The target was the bacterial UPF0235 protein dsmv_3240.

Target sequence: MFIDEKENGITFKVFVQPRSSRNMIVGSHGDALKVKLTAPPVGGAANRMCITFFSKILGVPKSYLEIQAGHAGRTKILRVLLDEGCSDRRRIRELLKKISVQ

Starting nanobody sequence, numbered sequentially: QLQLQESGPGLVKPSETLSLTCTVSGGSVTRPGYYWGWIRQPPGKGLEWIGHILSLVAPKYEPSLENRVTISVDTSKNQFSLKLSSVTAADTAVYYCARSRVGERSVHRGQGTLVTVSS

Predicted structure:
Amino acid sequence: MFIDEKENGITFKVFVQPRSSRNMIVGSHGDALKVKLTAPPVGGAANRMCITFFSKILGVPKSYLEIQAGHAGRTKILRVLLDEGCSDRRRIRELLKKISVQ
Amino acid sequence: QLQLQESGPGLVKPSETLSLTCTVSGGSVTRPGYYWGWIRQPPGKGLEWIGHILSLVAPKYEPSLENRVTISVDTSKNQFSLKLSSVTAADTAVYYCARSRVGERSVHRGQGTLVTVSS
Repeated sequence: MFIDEKENGITFKVFVQPRSSRNMIVGSHGDALKVKLTAPPVGGAANRMCITFFSKILGVPKSYLEIQAGHAGRTKILRVLLDEGCSDRRRIRELLKKISVQ
Repeated sequence: QLQLQESGPGLVKPSETLSLTCTVSGGSVTRPGYYWGWIRQPPGKGLEWIGHILSLVAPKYEPSLENRVTISVDTSKNQFSLKLSSVTAADTAVYYCARSRVGERSVHRGQGTLVTVSS
């Protein structure tokens, strides 16, 4: 899985499957987390739902999450904004790693 | 303080489904960063991991059990459950529900409940 850790945050890839029956991480798609989302693939609905979904999974406010790339595509690059000394950084790194091998 | 309590029948007939529930108090099954899972200990053997759920992630199961096991969460009751279908005598064990935090080695588990598979 693609995970890129910088001083100001952690970047990872997701592959979105829209119009699903529920929101769930269901494995990997190449180097990306494969994510089922209920939202349709129009009007930014999937992007907003993706941010809300990962806010819940990672236990961080939505304002800590951004889509860096792939706004119009199924493959998106997400970033969780974390300061270098943030106490949550290790927890979130380990959570992303454990999710990716599941 | 976190408490985990197993409940369900202690005797299951061969070929039927073993069904257990774990009631969680002092914590939430939806809390991010926690595994909620089941382990078992057959008589005279070590602990065996059955599977777990990480909130909003598809369950992961021990490969040898994958076709017979389902782990589910009931968020409204703050519970998670185990169903193991088509049981045989080899499934006789003490079953524990458990919580572990991602990135830590420690496991918080319940008292355990003996399930015997017998005619």

All structures and binding outcomes below were estimated computationally, and none was measured.

## Mutant 1: V57I

Introduced into the binder's CDR2, V57I lowered predicted affinity. Neither the starting design nor this mutant could be placed reliably on the target, so no contact explained the cost of the extra carbon.

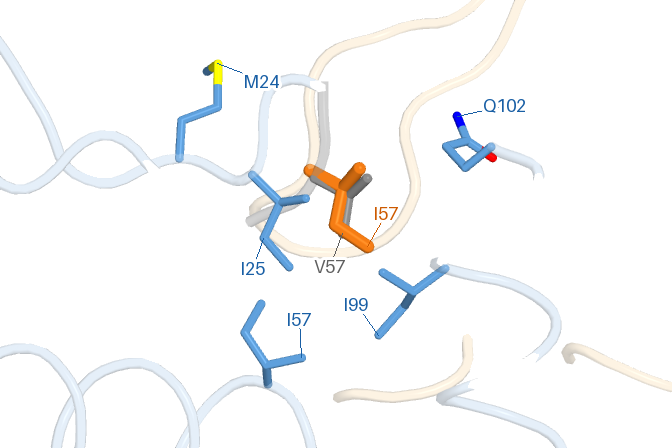
V57I, with the old side chain in gray, the new one in orange, and target Met24, Ile25, Ile57, Ile99 and Gln102 in blue. These views use one predicted model apiece and draw its polar contacts as dashes; the text goes by what most predictions agree on, which may be fewer bonds.

## Mutant 2: G33I

G33I, in CDR1, appeared to hurt modelled binding. It replaced a flexible glycine with a bulky, branched residue, but the binding geometry remained too uncertain to show a cause.

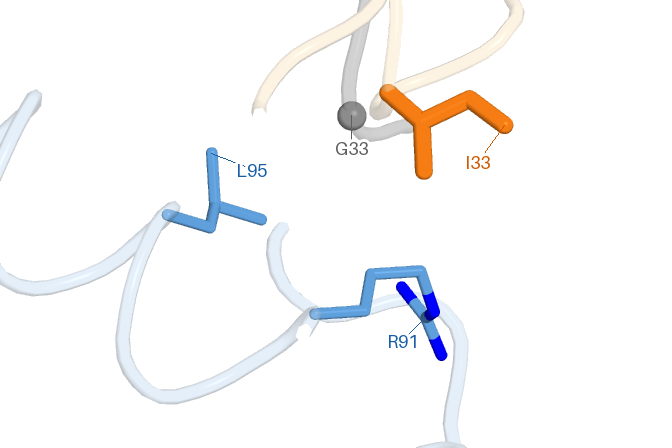
G33I with target Arg91 and Leu95.

## Mutant 3: S106L

For S106L, in CDR3, the model expected binding to hold. Exchanging a small polar side chain for a hydrophobic one left the complex poorly defined, and the swap was not kept.

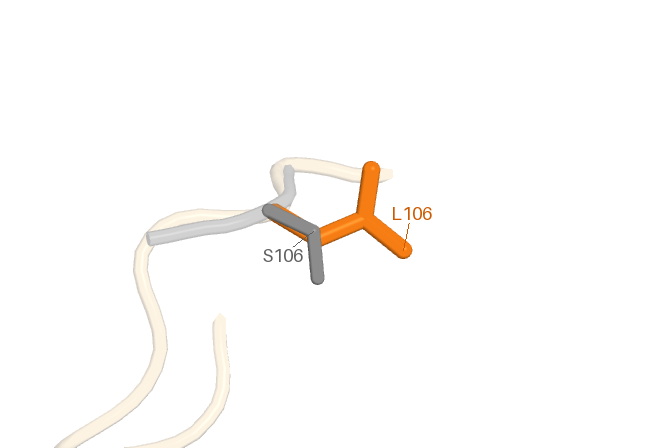
S106L, with no target residue near enough to draw.

## Mutant 4: Y35W

With Y35W in CDR1, the binder's predicted affinity stayed about level. The larger aromatic ring brought no dependable binding mode, and the starting design remained the parent sequence.

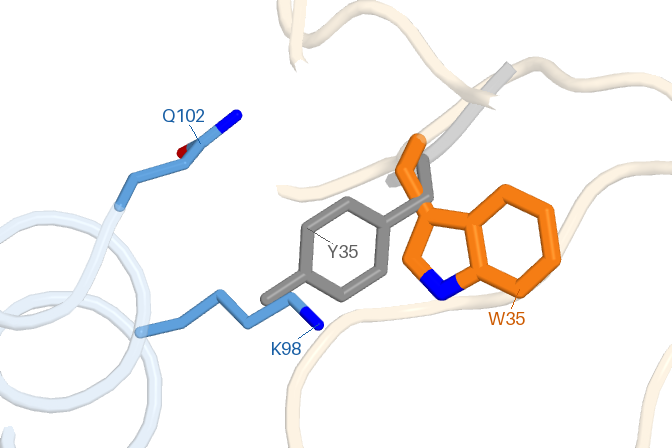
Y35W with target Lys98 and Gln102.

## Mutant 5: P32R

The computed result of P32R was poorer binding. A long, positively charged side chain replaced a rigid proline in CDR1, but there were no trustworthy contacts to interpret.

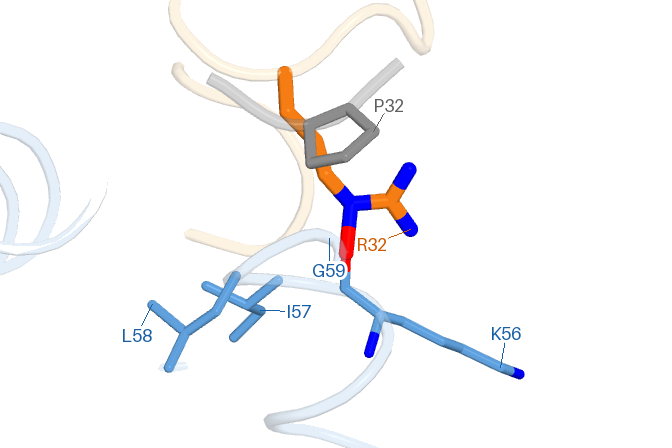
P32R with target Lys56, Ile57, Leu58 and Gly59.

## Mutant 6: G103D

Placed in CDR3, G103D improved predicted affinity. The binder now adopted a well-defined position, with its Asp103 making a backbone hydrogen bond to target Arg90 and resting against target Glu94. Aspartate may have restrained the loop while complementing the positive charge of target Arg90 and Arg91. This mutant became the parent sequence.

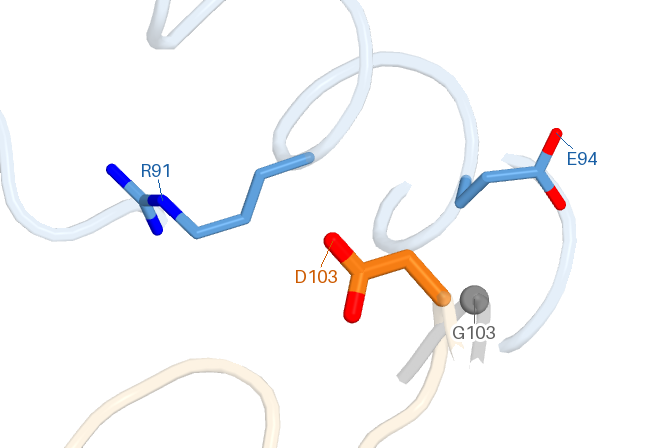
G103D with target Arg91 and Glu94.

## Mutant 7: P32L

P32L appeared to hurt modelled binding severely. Binder Pro32 had lain against target Leu58 and Gly59, whereas the leucine mutant could not be positioned reliably. Together with the arginine result, this suggested little room for a large side chain.

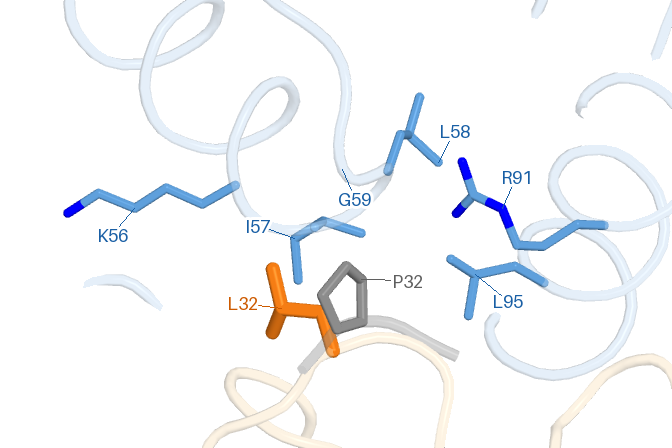
P32L with target Lys56 through Gly59, Arg91 and Leu95.

## Mutant 8: A58V

For A58V, in CDR2, the model expected binding to fall sharply. Binder Ala58 had contacted target Met24 and used its backbone to hydrogen-bond with target Gln102 and the main chain of target Ile25. With valine the complex became uncertain, perhaps because branching obstructed this close approach to the target strand.

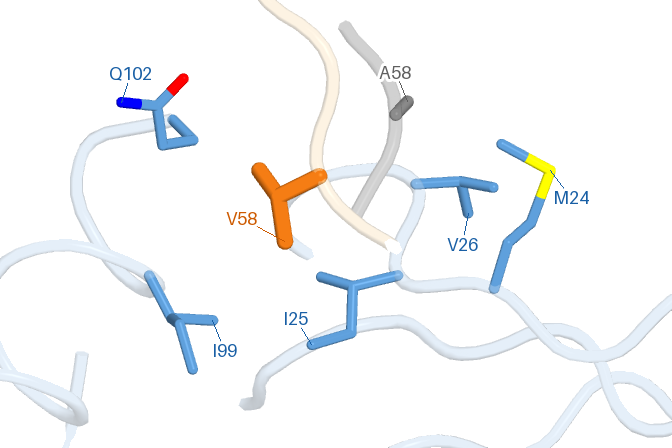
A58V with target Met24, Ile25, Val26, Ile99 and Gln102.

## Mutant 9: P32S

When the binder carried P32S, its predicted affinity rose. Where proline had only leaned on target Leu58 and Gly59, serine hydrogen-bonded to the backbones of both and of target Ile57. A small hydroxyl group plausibly suited the exposed main chain at this helix end. Although binder Val102 lost its packing against target Lys98, the swap joined G103D in the parent sequence.

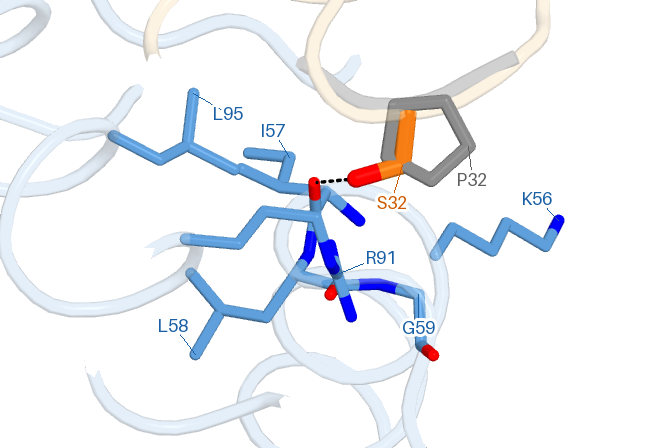
P32S with target Lys56 through Gly59, Arg91 and Leu95.

## Mutant 10: K60S

The predicted outcome of K60S, in CDR2, was far poorer binding. Binder Lys60 had rested against Gln102, the target's last residue, and the serine mutant had no reliable placement. Serine probably lacked the reach for that contact, and the lost charge may also have mattered.

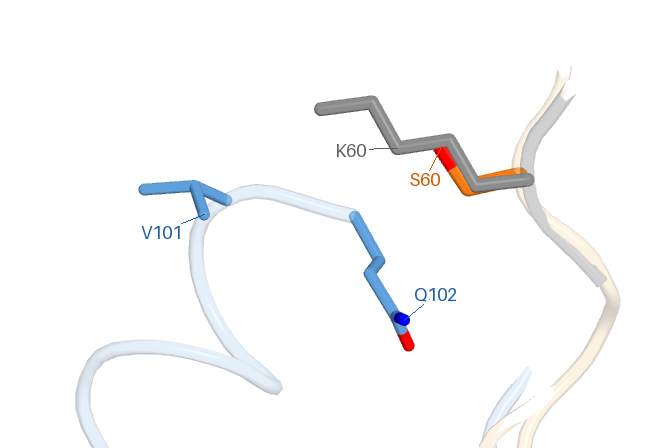
K60S with target Val101 and Gln102.

## Mutant 11: L56F

Introduced into CDR2, L56F compromised predicted affinity. Binder Leu56 had formed a main-chain hydrogen bond with target Ile25 and nestled against target Phe53 and Ile57. Phenylalanine kept these contacts and added target Lys56, while binder Val102 exchanged its backbone hydrogen bond to target Lys98 for packing. The larger ring may have shifted the binder unfavorably.

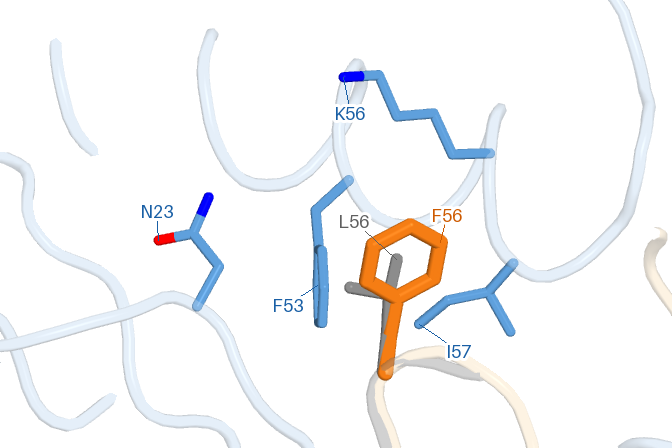
L56F with target Asn23, Phe53, Lys56 and Ile57.

## Mutant 12: S55H

S55H, in CDR2, seemed to help computed binding and was carried forward. Both serine and histidine only grazed target Ile57. Elsewhere, binder Leu56 gained contact with target Lys56, and binder Ala58 lost its backbone hydrogen bond to target Gln102. The benefit may have been indirect, as these contacts did not clearly explain it.

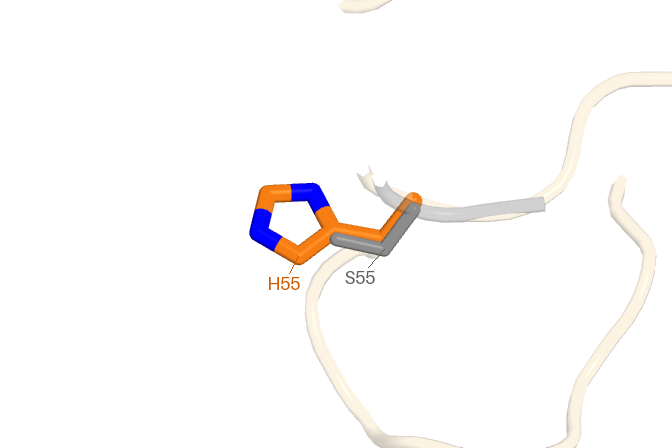
S55H, with no target residue close enough to show.

## Mutant 13: D103Q

For D103Q, the model expected binding to fall. In the parent sequence, Asp103 now formed a salt bridge with target Arg90 and contacted target Arg90, Arg91 and Glu94. Glutamine kept the backbone hydrogen bond to Arg90 but lost the salt bridge and packing there, suggesting that the negative charge was useful. Binder Val102 also lost its backbone hydrogen bond to target Lys98.

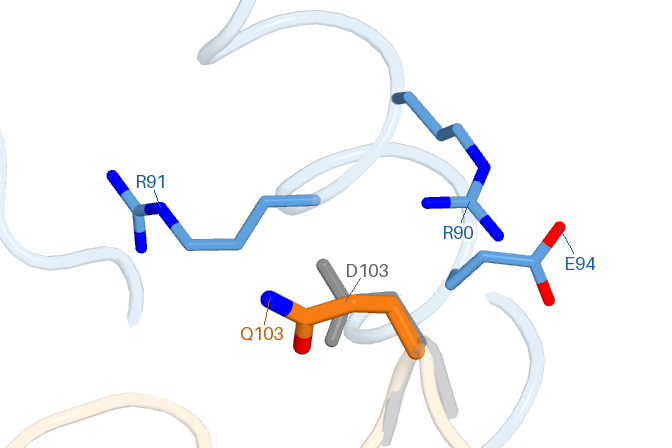
D103Q with target Arg90, Arg91 and Glu94.

## Mutant 14: Y34E

With Y34E in CDR1, predicted affinity rose, and the swap entered the parent sequence. Neither residue touched the target consistently. Binder Ala58 regained its hydrogen bond to target Gln102, and binder Val102 traded its hydrogen bond to target Lys98 for packing. Binder Leu54 and Asp103 lost contact with target Leu95 and Glu94, respectively. These mixed changes left the gain unexplained, although an acidic residue might suit this largely basic site.

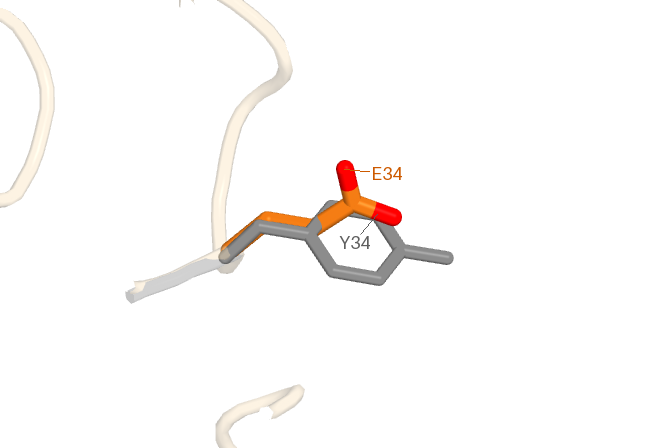
Y34E, with no target residue within drawing range.

## Mutant 15: G33I

The computed result of G33I in the updated parent sequence was far poorer binding. Binder Gly33 had just brushed target Leu95, whereas isoleucine pressed against target Arg91. Binder Ser32 lost hydrogen bonds to target Arg91 and the Leu58 backbone, and binder Leu56 lost contact with target Lys56, although binder Ala58 gained target Val26. The added bulk probably disturbed the neighboring serine's bonding.

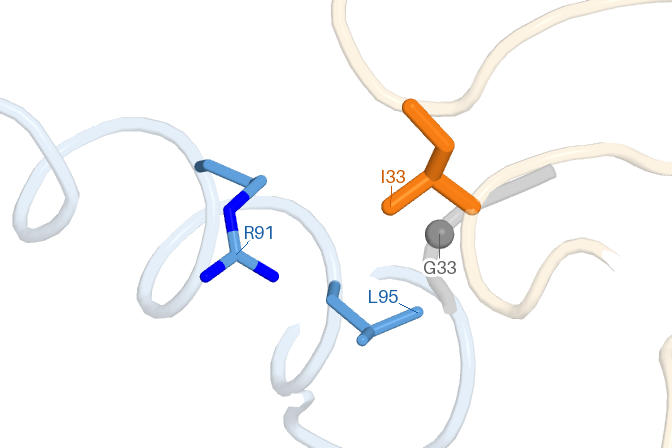
G33I with target Arg91 and Leu95.

## Mutant 16: L56I

Introduced into the binder, L56I greatly reduced predicted affinity. Isoleucine retained the main-chain bond with target Ile25 and the packing against target Phe53 and Ile57, losing only target Lys56. That loss hardly explained so large a drop. Since phenylalanine had reached Lys56 and also fared worse, leucine's particular shape probably mattered.

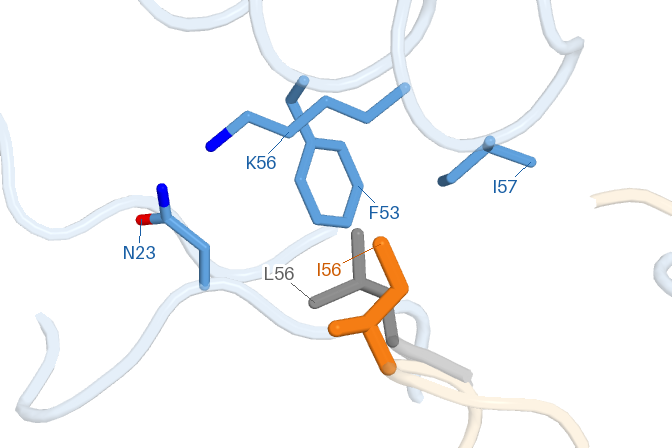
L56I with target Asn23, Phe53, Lys56 and Ile57.

## Mutant 17: S100G

S100G, in CDR3, appeared to help modelled binding and was kept. Neither residue made a lasting target contact, but binder His52 and Leu54 both came to lie against target Lys98, and Leu54 left target Ile99. Removing the side chain may have let the neighboring loops settle differently.

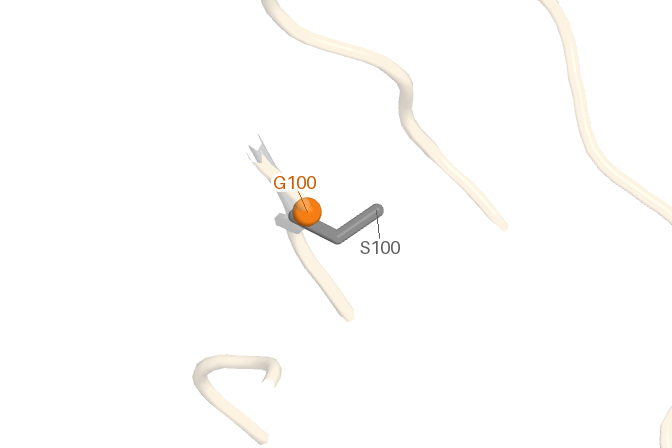
S100G, with no target residue near enough to draw.

## The best design and the target's preferences

Mutant 17 was the best design overall, combining P32S, Y34E, S55H, S100G and G103D. Its predicted binding was far better than that of the starting design, and its interface was modelled with confidence.

Final sequence: QLQLQESGPGLVKPSETLSLTCTVSGGSVTRSGEYWGWIRQPPGKGLEWIGHILHLVAPKYEPSLENRVTISVDTSKNQFSLKLSSVTAADTAVYYCARGRVDERSVHRGQGTLVTVSS

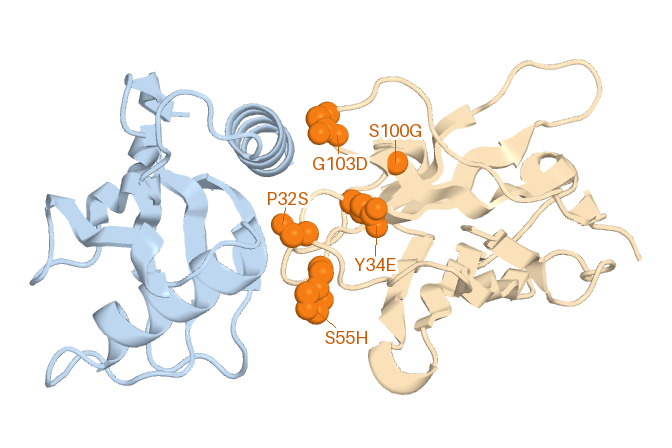
The whole final complex, with the target in pale blue, the binder in pale orange and the side chains that differ from the start as orange spheres.

The predictions favored a CDR2 whose backbone paired with target Ile25 through binder Leu56 and Ala58. Leucine fitted best against target Phe53, Lys56 and Ile57, and a small side chain was preferred at position 58. Binder Val57 covered target Ile25 and Ile99, while the long Lys60 reached target Gln102.

In CDR1, they favored a small hydrogen-bonding residue at position 32, facing target Arg91 and the backbone of target residues 57 to 59, with glycine beside it at 33. In CDR3, they favored aspartate at 103 beside target Arg90 and Arg91, although its salt bridge was absent from the final model. Binder Tyr35, His52, Leu54 and Val102 supplied ring and aliphatic surfaces around target Lys98. Binder Glu34, His55 and Gly100 were preferred despite little or no direct contact.

The predictions argued against bulk at binder positions 32, 33 and 58, isoleucine at 56 or 57, phenylalanine at 56, a short serine at 60 and a neutral glutamine at 103.